# Nanobody substitutions against an Activator of Hsp90 ATPase homologue domain

The target is an Activator of Hsp90 ATPase homologue 1/2-like C-terminal domain-containing protein from Kribbella.

Target sequence: MQKMTVVVPLRPERATTVFTQALQLEGAVGTRLYDAAGAWRGTVSDWDPARSLSFTWHPDRDPQRADHVTVAFEPVADGTYLHLTTTGDGTYWQELLAELSSRG

Starting nanobody, numbered sequentially along the chain: EVQLQASGGGLVQPGGSLRLSCAASGITSSINSMSWYRQAPGKQREVVATIIGDDNTRYQDSVEGRFTISRDMAKNTVYLQMNSLKPEDTAVYFCNAFSVLGGPKSYWGQGTQVTVSS

Modelled complex:
Amino acid sequence: MQKMTVVVPLRPERATTVFTQALQLEGAVGTRLYDAAGAWRGTVSDWDPARSLSFTWHPDRDPQRADHVTVAFEPVADGTYLHLTTTGDGTYWQELLAELSSRG
Amino acid sequence: EVQLQASGGGLVQPGGSLRLSCAASGITSSINSMSWYRQAPGKQREVVATIIGDDNTRYQDSVEGRFTISRDMAKNTVYLQMNSLKPEDTAVYFCNAFSVLGGPKSYWGQGTQVTVSS
Repeated sequence: MQKMTVVVPLRPERATTVFTQALQLEGAVGTRLYDAAGAWRGTVSDWDPARSLSFTWHPDRDPQRADHVTVAFEPVADGTYLHLTTTGDGTYWQELLAELSSRG
Repeated sequence: EVQLQASGGGLVQPGGSLRLSCAASGITSSINSMSWYRQAPGKQREVVATIIGDDNTRYQDSVEGRFTISRDMAKNTVYLQMNSLKPEDTAVYFCNAFSVLGGPKSYWGQGTQVTVSS
């Protein structure tokens, strides 16, 4: 289990939108996540708008052997903290969160 | 479970100071951060100051330099020192504790009125 946190200078609703757009995710529980080439990378397993999002993550892997990722969106002064946990390797997520935190 | 008890509001003139206090009890080890929110008439509740852990602080631009959030870990109490108060700071102030253990959850104290008027 790896944990990481970044702050973005956005309200929780906007932070959720920016995060889900970065994953090309739109929809509800059961919605699939795809990469730019259209390959299935995961599935939304839980969604509480502007509060939390959970999904499976299995790029180039058997979907039954997926990582489980959860993001919590914490309102803070002048921003939102994104708390991400993953059961797998966190390198992709650290890079993604770093890119999101650099947006103004 | 976490319970929050806030106090310290009042009426002050512009340029004055107030100190708000918020005491936390219950399972306080689950708290990731504590914040002060405010809500002015006709506006949405907004977070003005946050302390993460014991010394990592964030402020809304409009209060930075005038407000200071701090925490006494021994007393499980968070404070908001409000200096150089302006009429636009008039609002009901609420303390909040946020936990991510077992999913995101907020705990709220009762509001305390702050009024800045000449």

All structures here are computer models, and every effect on binding is predicted from them rather than measured.

## T to L at position 50, R to Y at position 58

How do these two CDR2 substitutions affect the starting nanobody?

Result: They are predicted to weaken binding greatly, so the starting design remains the parent. Its T50 packs on target V76 and its R58 on V7 and A77. Both hydrogen-bond to the target's A77 backbone, and R58 also to that of D78. The candidate cannot be placed reliably, perhaps because the replacements suit this polar loop backbone poorly.

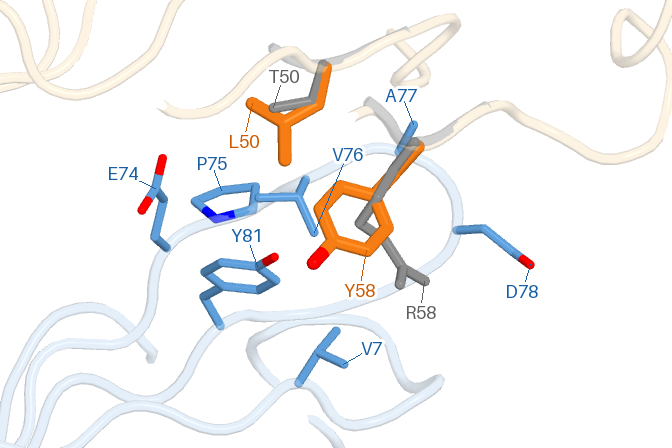
Binder L50 and Y58 are overlaid on the parent's pose near target V76, A77 and D78, with old side chains gray, new ones orange and target residues blue. Here and below, any dashes link polar atoms that lie close in one sampled model; the text follows the consensus of the predictions, so the two can differ.

## S to M at position 33, R to K at position 58

What happens with a longer CDR1 side chain and a different cation in CDR2?

Result: Binding is predicted to weaken, and the parent stays. Methionine cannot reproduce binder S33's hydrogen bond to target E74, and lysine has fewer hydrogen-bond donors than arginine for the loop backbone. With no dependable model, either could be responsible.

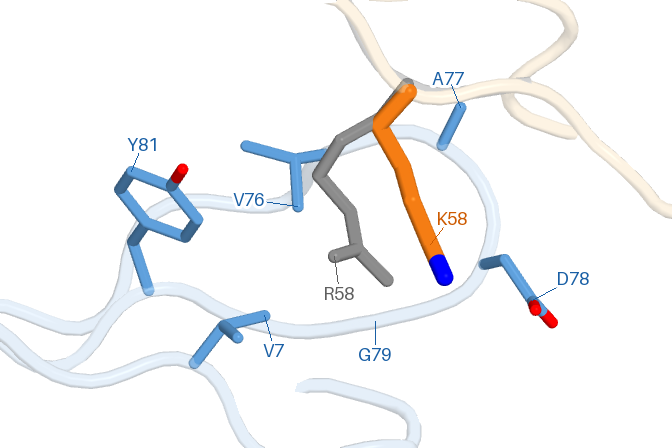
R to K at position 58 is overlaid on the parent's pose near target A77 and D78.

## T to S at position 50, R to N at position 58

How do smaller polar side chains fare in CDR2?

Result: This candidate is predicted to strengthen binding and becomes the parent. Binder S50 loses the bond to target A77 but packs on V76 and Y81. Binder N58 keeps both backbone hydrogen bonds and packs on V76 instead of V7 and A77.

Elsewhere, binder N32, S33 and I52 gain packing on target H83, Y81 and T5 respectively, while binder P104 leaves A72. Smaller side chains may let the nanobody settle closer to the strands, though neither substitution is tested alone.

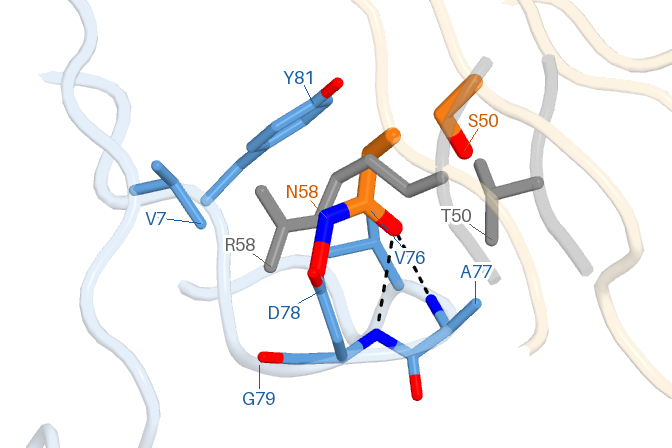
The new binder S50 and N58 appear with target V76, A77, D78 and Y81.

## S to A at position 33, F to Y at position 98

What follows from removing a hydroxyl in CDR1 and adding one in CDR3?

Result: The pair is predicted to weaken binding sharply and is dropped. In the parent, S33 bonds to target E74 and packs on Y81, while F98 lies against target A72, E74 and H83. Alanine cannot make that bond and tyrosine may crowd the patch, but no reliable pose emerges to check this.

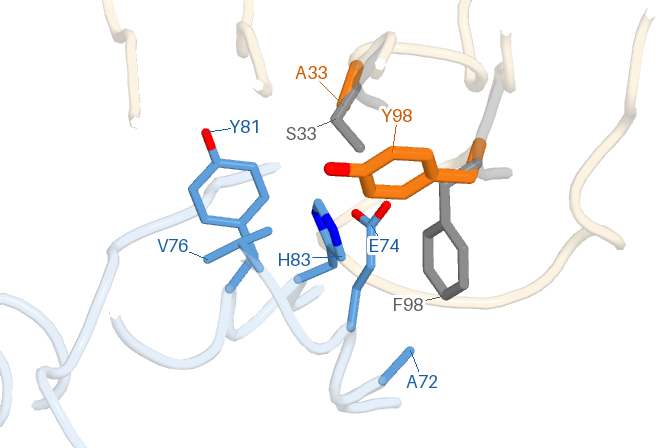
Binder A33 and Y98 are overlaid on the parent's pose near target A72, E74 and H83.

## F to T at position 98, P to E at position 104

What is the effect of making CDR3 more polar?

Result: Binding is predicted to weaken greatly, so the parent is kept. Threonine offers little of binder F98's broad packing surface, and glutamate replaces a rigid proline resting on target S52. Either loss might explain why the candidate finds no clear placement.

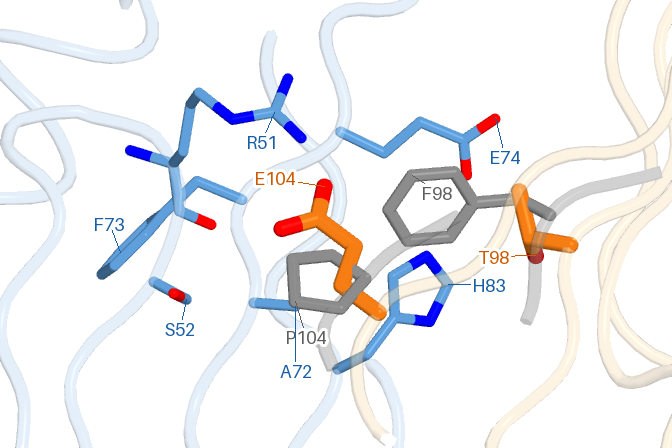
Binder T98 and E104 are overlaid on the parent's pose near target S52, A72 and H83.

## N to P at position 32, S to R at position 50

How do a CDR1 proline and a CDR2 arginine compare with the parent?

Result: They are predicted to weaken binding severely and are discarded. The parent's N32 packs on target H83, and its S50 on V76 and Y81. The candidate's pose is unresolved, but proline may distort CDR1 and arginine may be too large for serine's space.

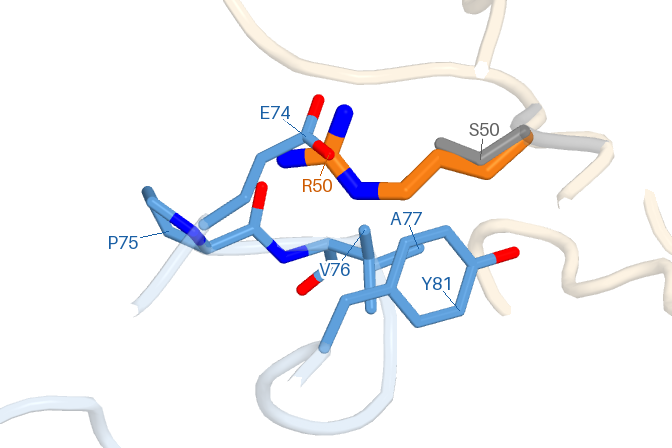
S to R at position 50 is overlaid on the parent's pose near target V76 and Y81.

## N to F at position 58, F to L at position 98

What comes of adding a ring in CDR2 and removing one in CDR3?

Result: The candidate is predicted to weaken binding greatly, leaving the parent in place. A phenyl ring cannot replace binder N58's hydrogen bonds to target A77 and D78, and leucine may cover A72, E74 and H83 less well than binder F98. Both explanations are inferences, since the modelled placement is uncertain.

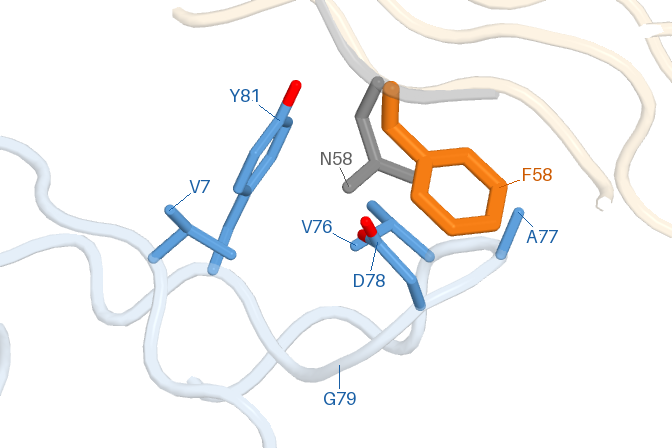
N to F at position 58 is overlaid on the parent's pose near target A77 and D78.

## I to L at position 52, Y to V at position 59

What do these aliphatic substitutions in CDR2 do?

Result: They are predicted to strengthen binding, and both carry forward. Binder L52 packs on target T5 and Y81, as isoleucine does. Binder Y59 only grazes target A77 and D78, and V59 grazes just A77. Binder P104 regains a backbone hydrogen bond to target R51, present in the starting design. The contacts at the substituted positions do not explain the gain.

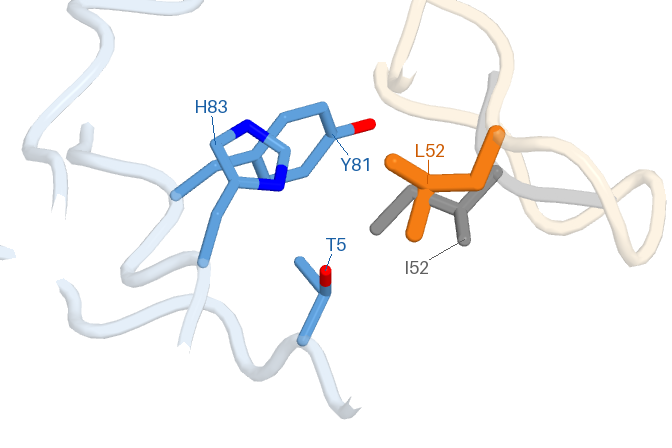
I to L at position 52 appears with target T5, Y81 and H83.

## S to T at position 35, S to T at position 50

What does an extra methyl group in both CDR1 and CDR2 do?

Result: The pair is predicted to weaken binding sharply, and the parent stands. Its S35 skims target E74 and its S50 packs on Y81. The candidate has no trustworthy pose. Space may be tight, although the starting design accommodates T50, so position 35 or the changed surroundings may matter.

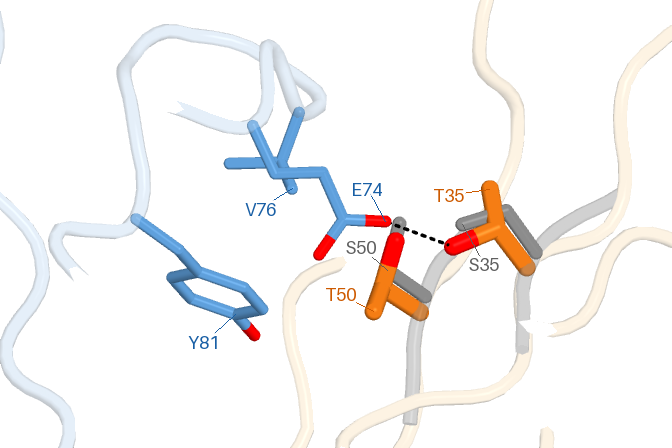
The substituted binder T35 and T50 appear with target E74, V76 and Y81.

## S to R at position 35, F to N at position 98

How do a CDR1 cation and a CDR3 amide fare?

Result: Binding is predicted to weaken greatly, and neither is kept. Arginine could in principle pair with target E74, which binder S35 only brushes, but no convincing complex forms in the model. It may not fit, or asparagine may give up too much of binder F98's packing.

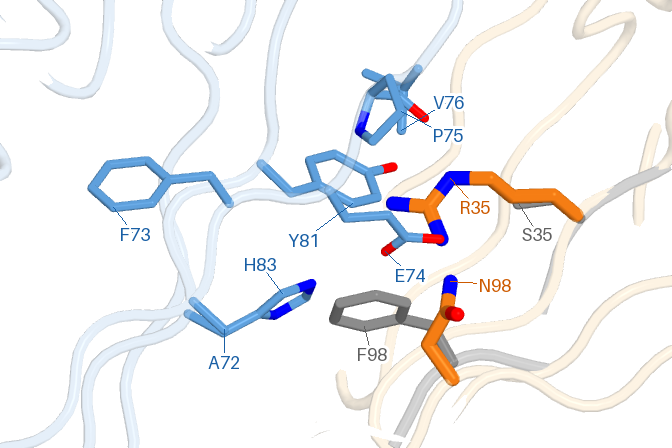
Binder R35 and N98 are overlaid on the parent's pose near target A72, E74 and H83.

## G to D at position 53, N to G at position 96

What happens when CDR2 gains an acid and CDR3 loses a side chain?

Result: This candidate is predicted to strengthen binding and takes over as the parent. Binder G53 has no stable contact, whereas D53 forms a salt bridge with target K3. Binder G96 gives up only a marginal contact with target E74. Binder D61 also gains a backbone hydrogen bond to target D78, while binder N58 stops packing on V76. The new charge pair is a plausible cause, though it is not isolated.

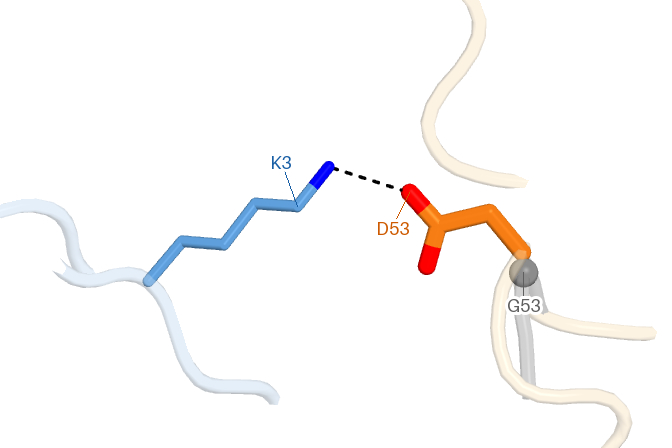
G to D at position 53 appears with target K3.

## N to P at position 32, P to I at position 104

What is the effect of adding a proline to CDR1 and removing one from CDR3?

Result: The substitutions are predicted to weaken binding severely and are dropped. The parent's N32 lightly touches target K3 and H83, while its P104 packs on S52 and bonds through its backbone to R51. Altered loop shapes might explain the lack of a settled pose.

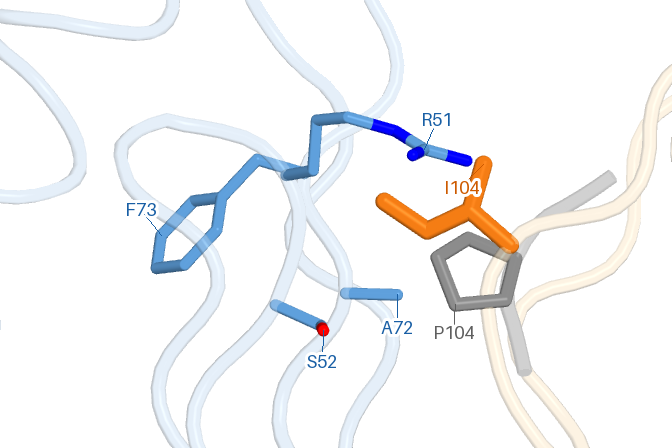
P to I at position 104 is overlaid on the parent's pose near target R51 and S52.

## S to G at position 50, L to W at position 52

How does redistributing bulk within CDR2 affect binding?

Result: It is predicted to weaken binding greatly, so the parent remains. Binder S50 and L52 both pack on target Y81, and L52 also on T5. Glycine may leave a gap and tryptophan may overfill its site, but the model is too uncertain to tell.

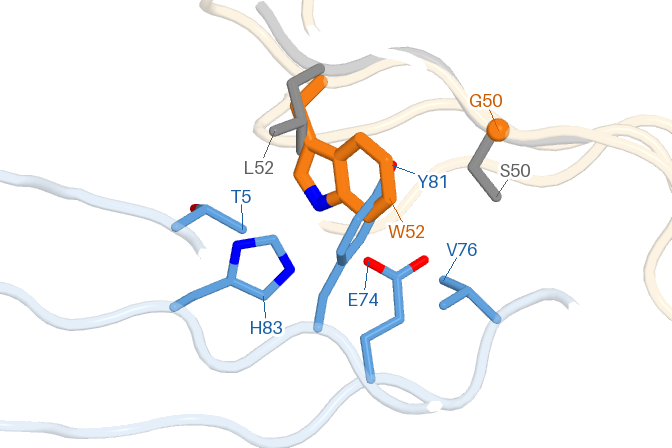
Binder G50 and W52 are overlaid on the parent's pose near target T5 and Y81.

## S to T at position 33, F to Y at position 98

What do these conservative substitutions in CDR1 and CDR3 do?

Result: They are predicted to weaken binding sharply and are not retained. Threonine keeps the hydroxyl that binder S33 offers target E74, yet no reliable pose results. Both candidates carrying Y98 fare badly, which suggests a poor fit against target A72, E74 and H83, but both also alter position 33.

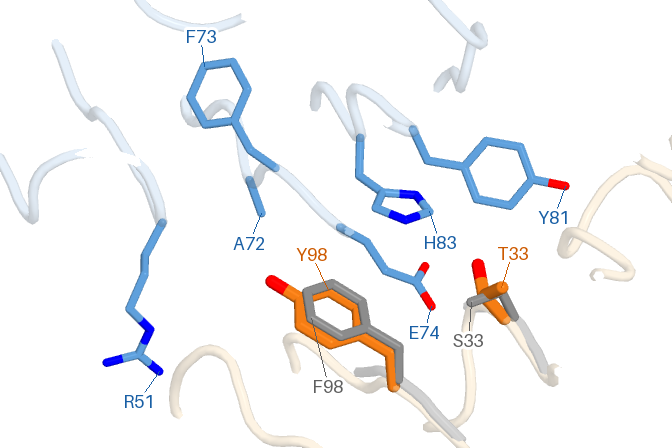
Binder T33 and Y98 are overlaid on the parent's pose near target E74, Y81 and H83.

## D to Q at position 53, F to Q at position 98

How does glutamine fare in both CDR2 and CDR3?

Result: Binding is predicted to weaken greatly, and the parent is unchanged. Neutral glutamine cannot keep binder D53's salt bridge to target K3, and it lacks binder F98's flat packing face. Either loss could account for the uncertain placement.

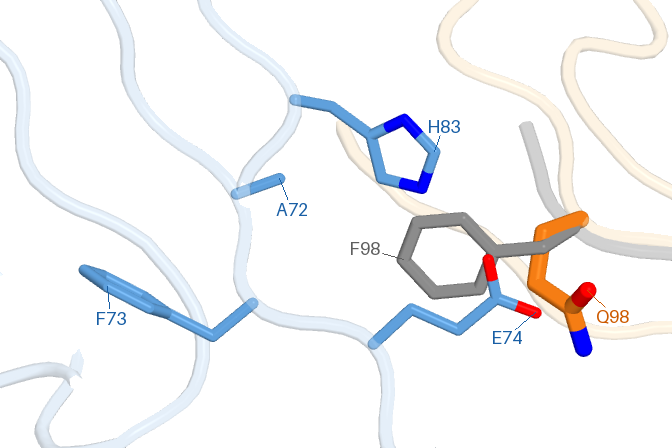
F to Q at position 98 is overlaid on the parent's pose near target A72, E74 and H83.

## F to M at position 98, V to M at position 100

What do two flexible hydrophobic side chains do in CDR3?

Result: The candidate is predicted to weaken binding and is set aside. Binder M98 keeps target E74 but loses A72 and H83. Binder M100 retains valine's packing on those two and adds target T70 and T85.

Binder N58 gains contacts with target V76 and D78, and binder P104 with T70. However, the backbone hydrogen bonds from binder D61 to target D78 and binder P104 to target R51 disappear. The wider reach apparently does not make up for the losses.

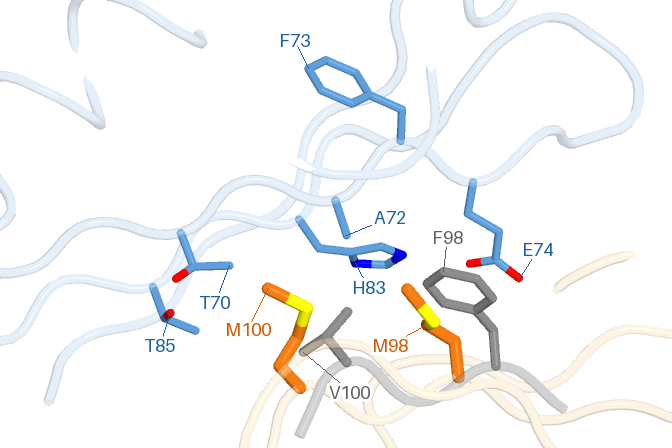
The new binder M98 and M100 appear with target T70, A72, E74, H83 and T85.

## The best design

The best design combines T to S at position 50, I to L at position 52, G to D at position 53, R to N at position 58, Y to V at position 59 and N to G at position 96. It is predicted to bind far more strongly than the starting nanobody, with a confidently modelled interface.

Final sequence: EVQLQASGGGLVQPGGSLRLSCAASGITSSINSMSWYRQAPGKQREVVASILDDDNTNVQDSVEGRFTISRDMAKNTVYLQMNSLKPEDTAVYFCGAFSVLGGPKSYWGQGTQVTVSS

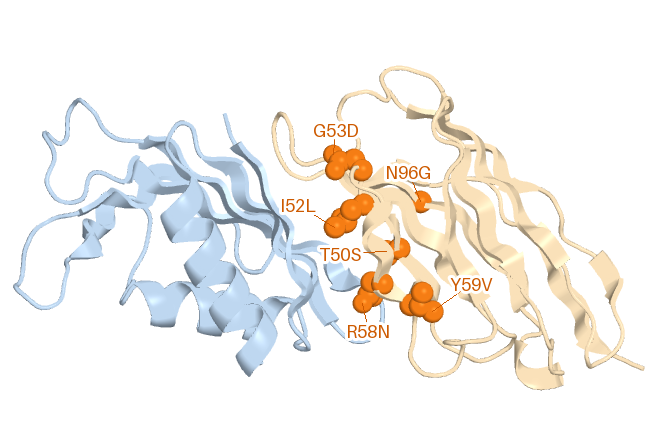
The whole final complex shows the target in pale blue, the binder in pale orange and side chains that differ from the start as orange spheres.

## What this target wants from a binder

The predictions favor compact side chains around target Y81: serine at binder positions 33 and 50, leucine at 52 and asparagine at 58. Polar partners add specificity, with binder S33 bonding to target E74, N58 to the A77 backbone and D53 pairing with K3. Binder V47 and Q60 add framework packing on target V76 and A77.

In CDR3, the models favor F98 and V100 over target A72 and H83, and P104 beside target R51 and S52. Every candidate that replaces binder F98, S33 or P104 fares worse.

The predictions argue against bulky residues at binder position 50, aromatic rings at 52 or 58, proline at 32 and enlarging S35. Because all substitutions come in pairs, these preferences are inferences rather than isolated effects.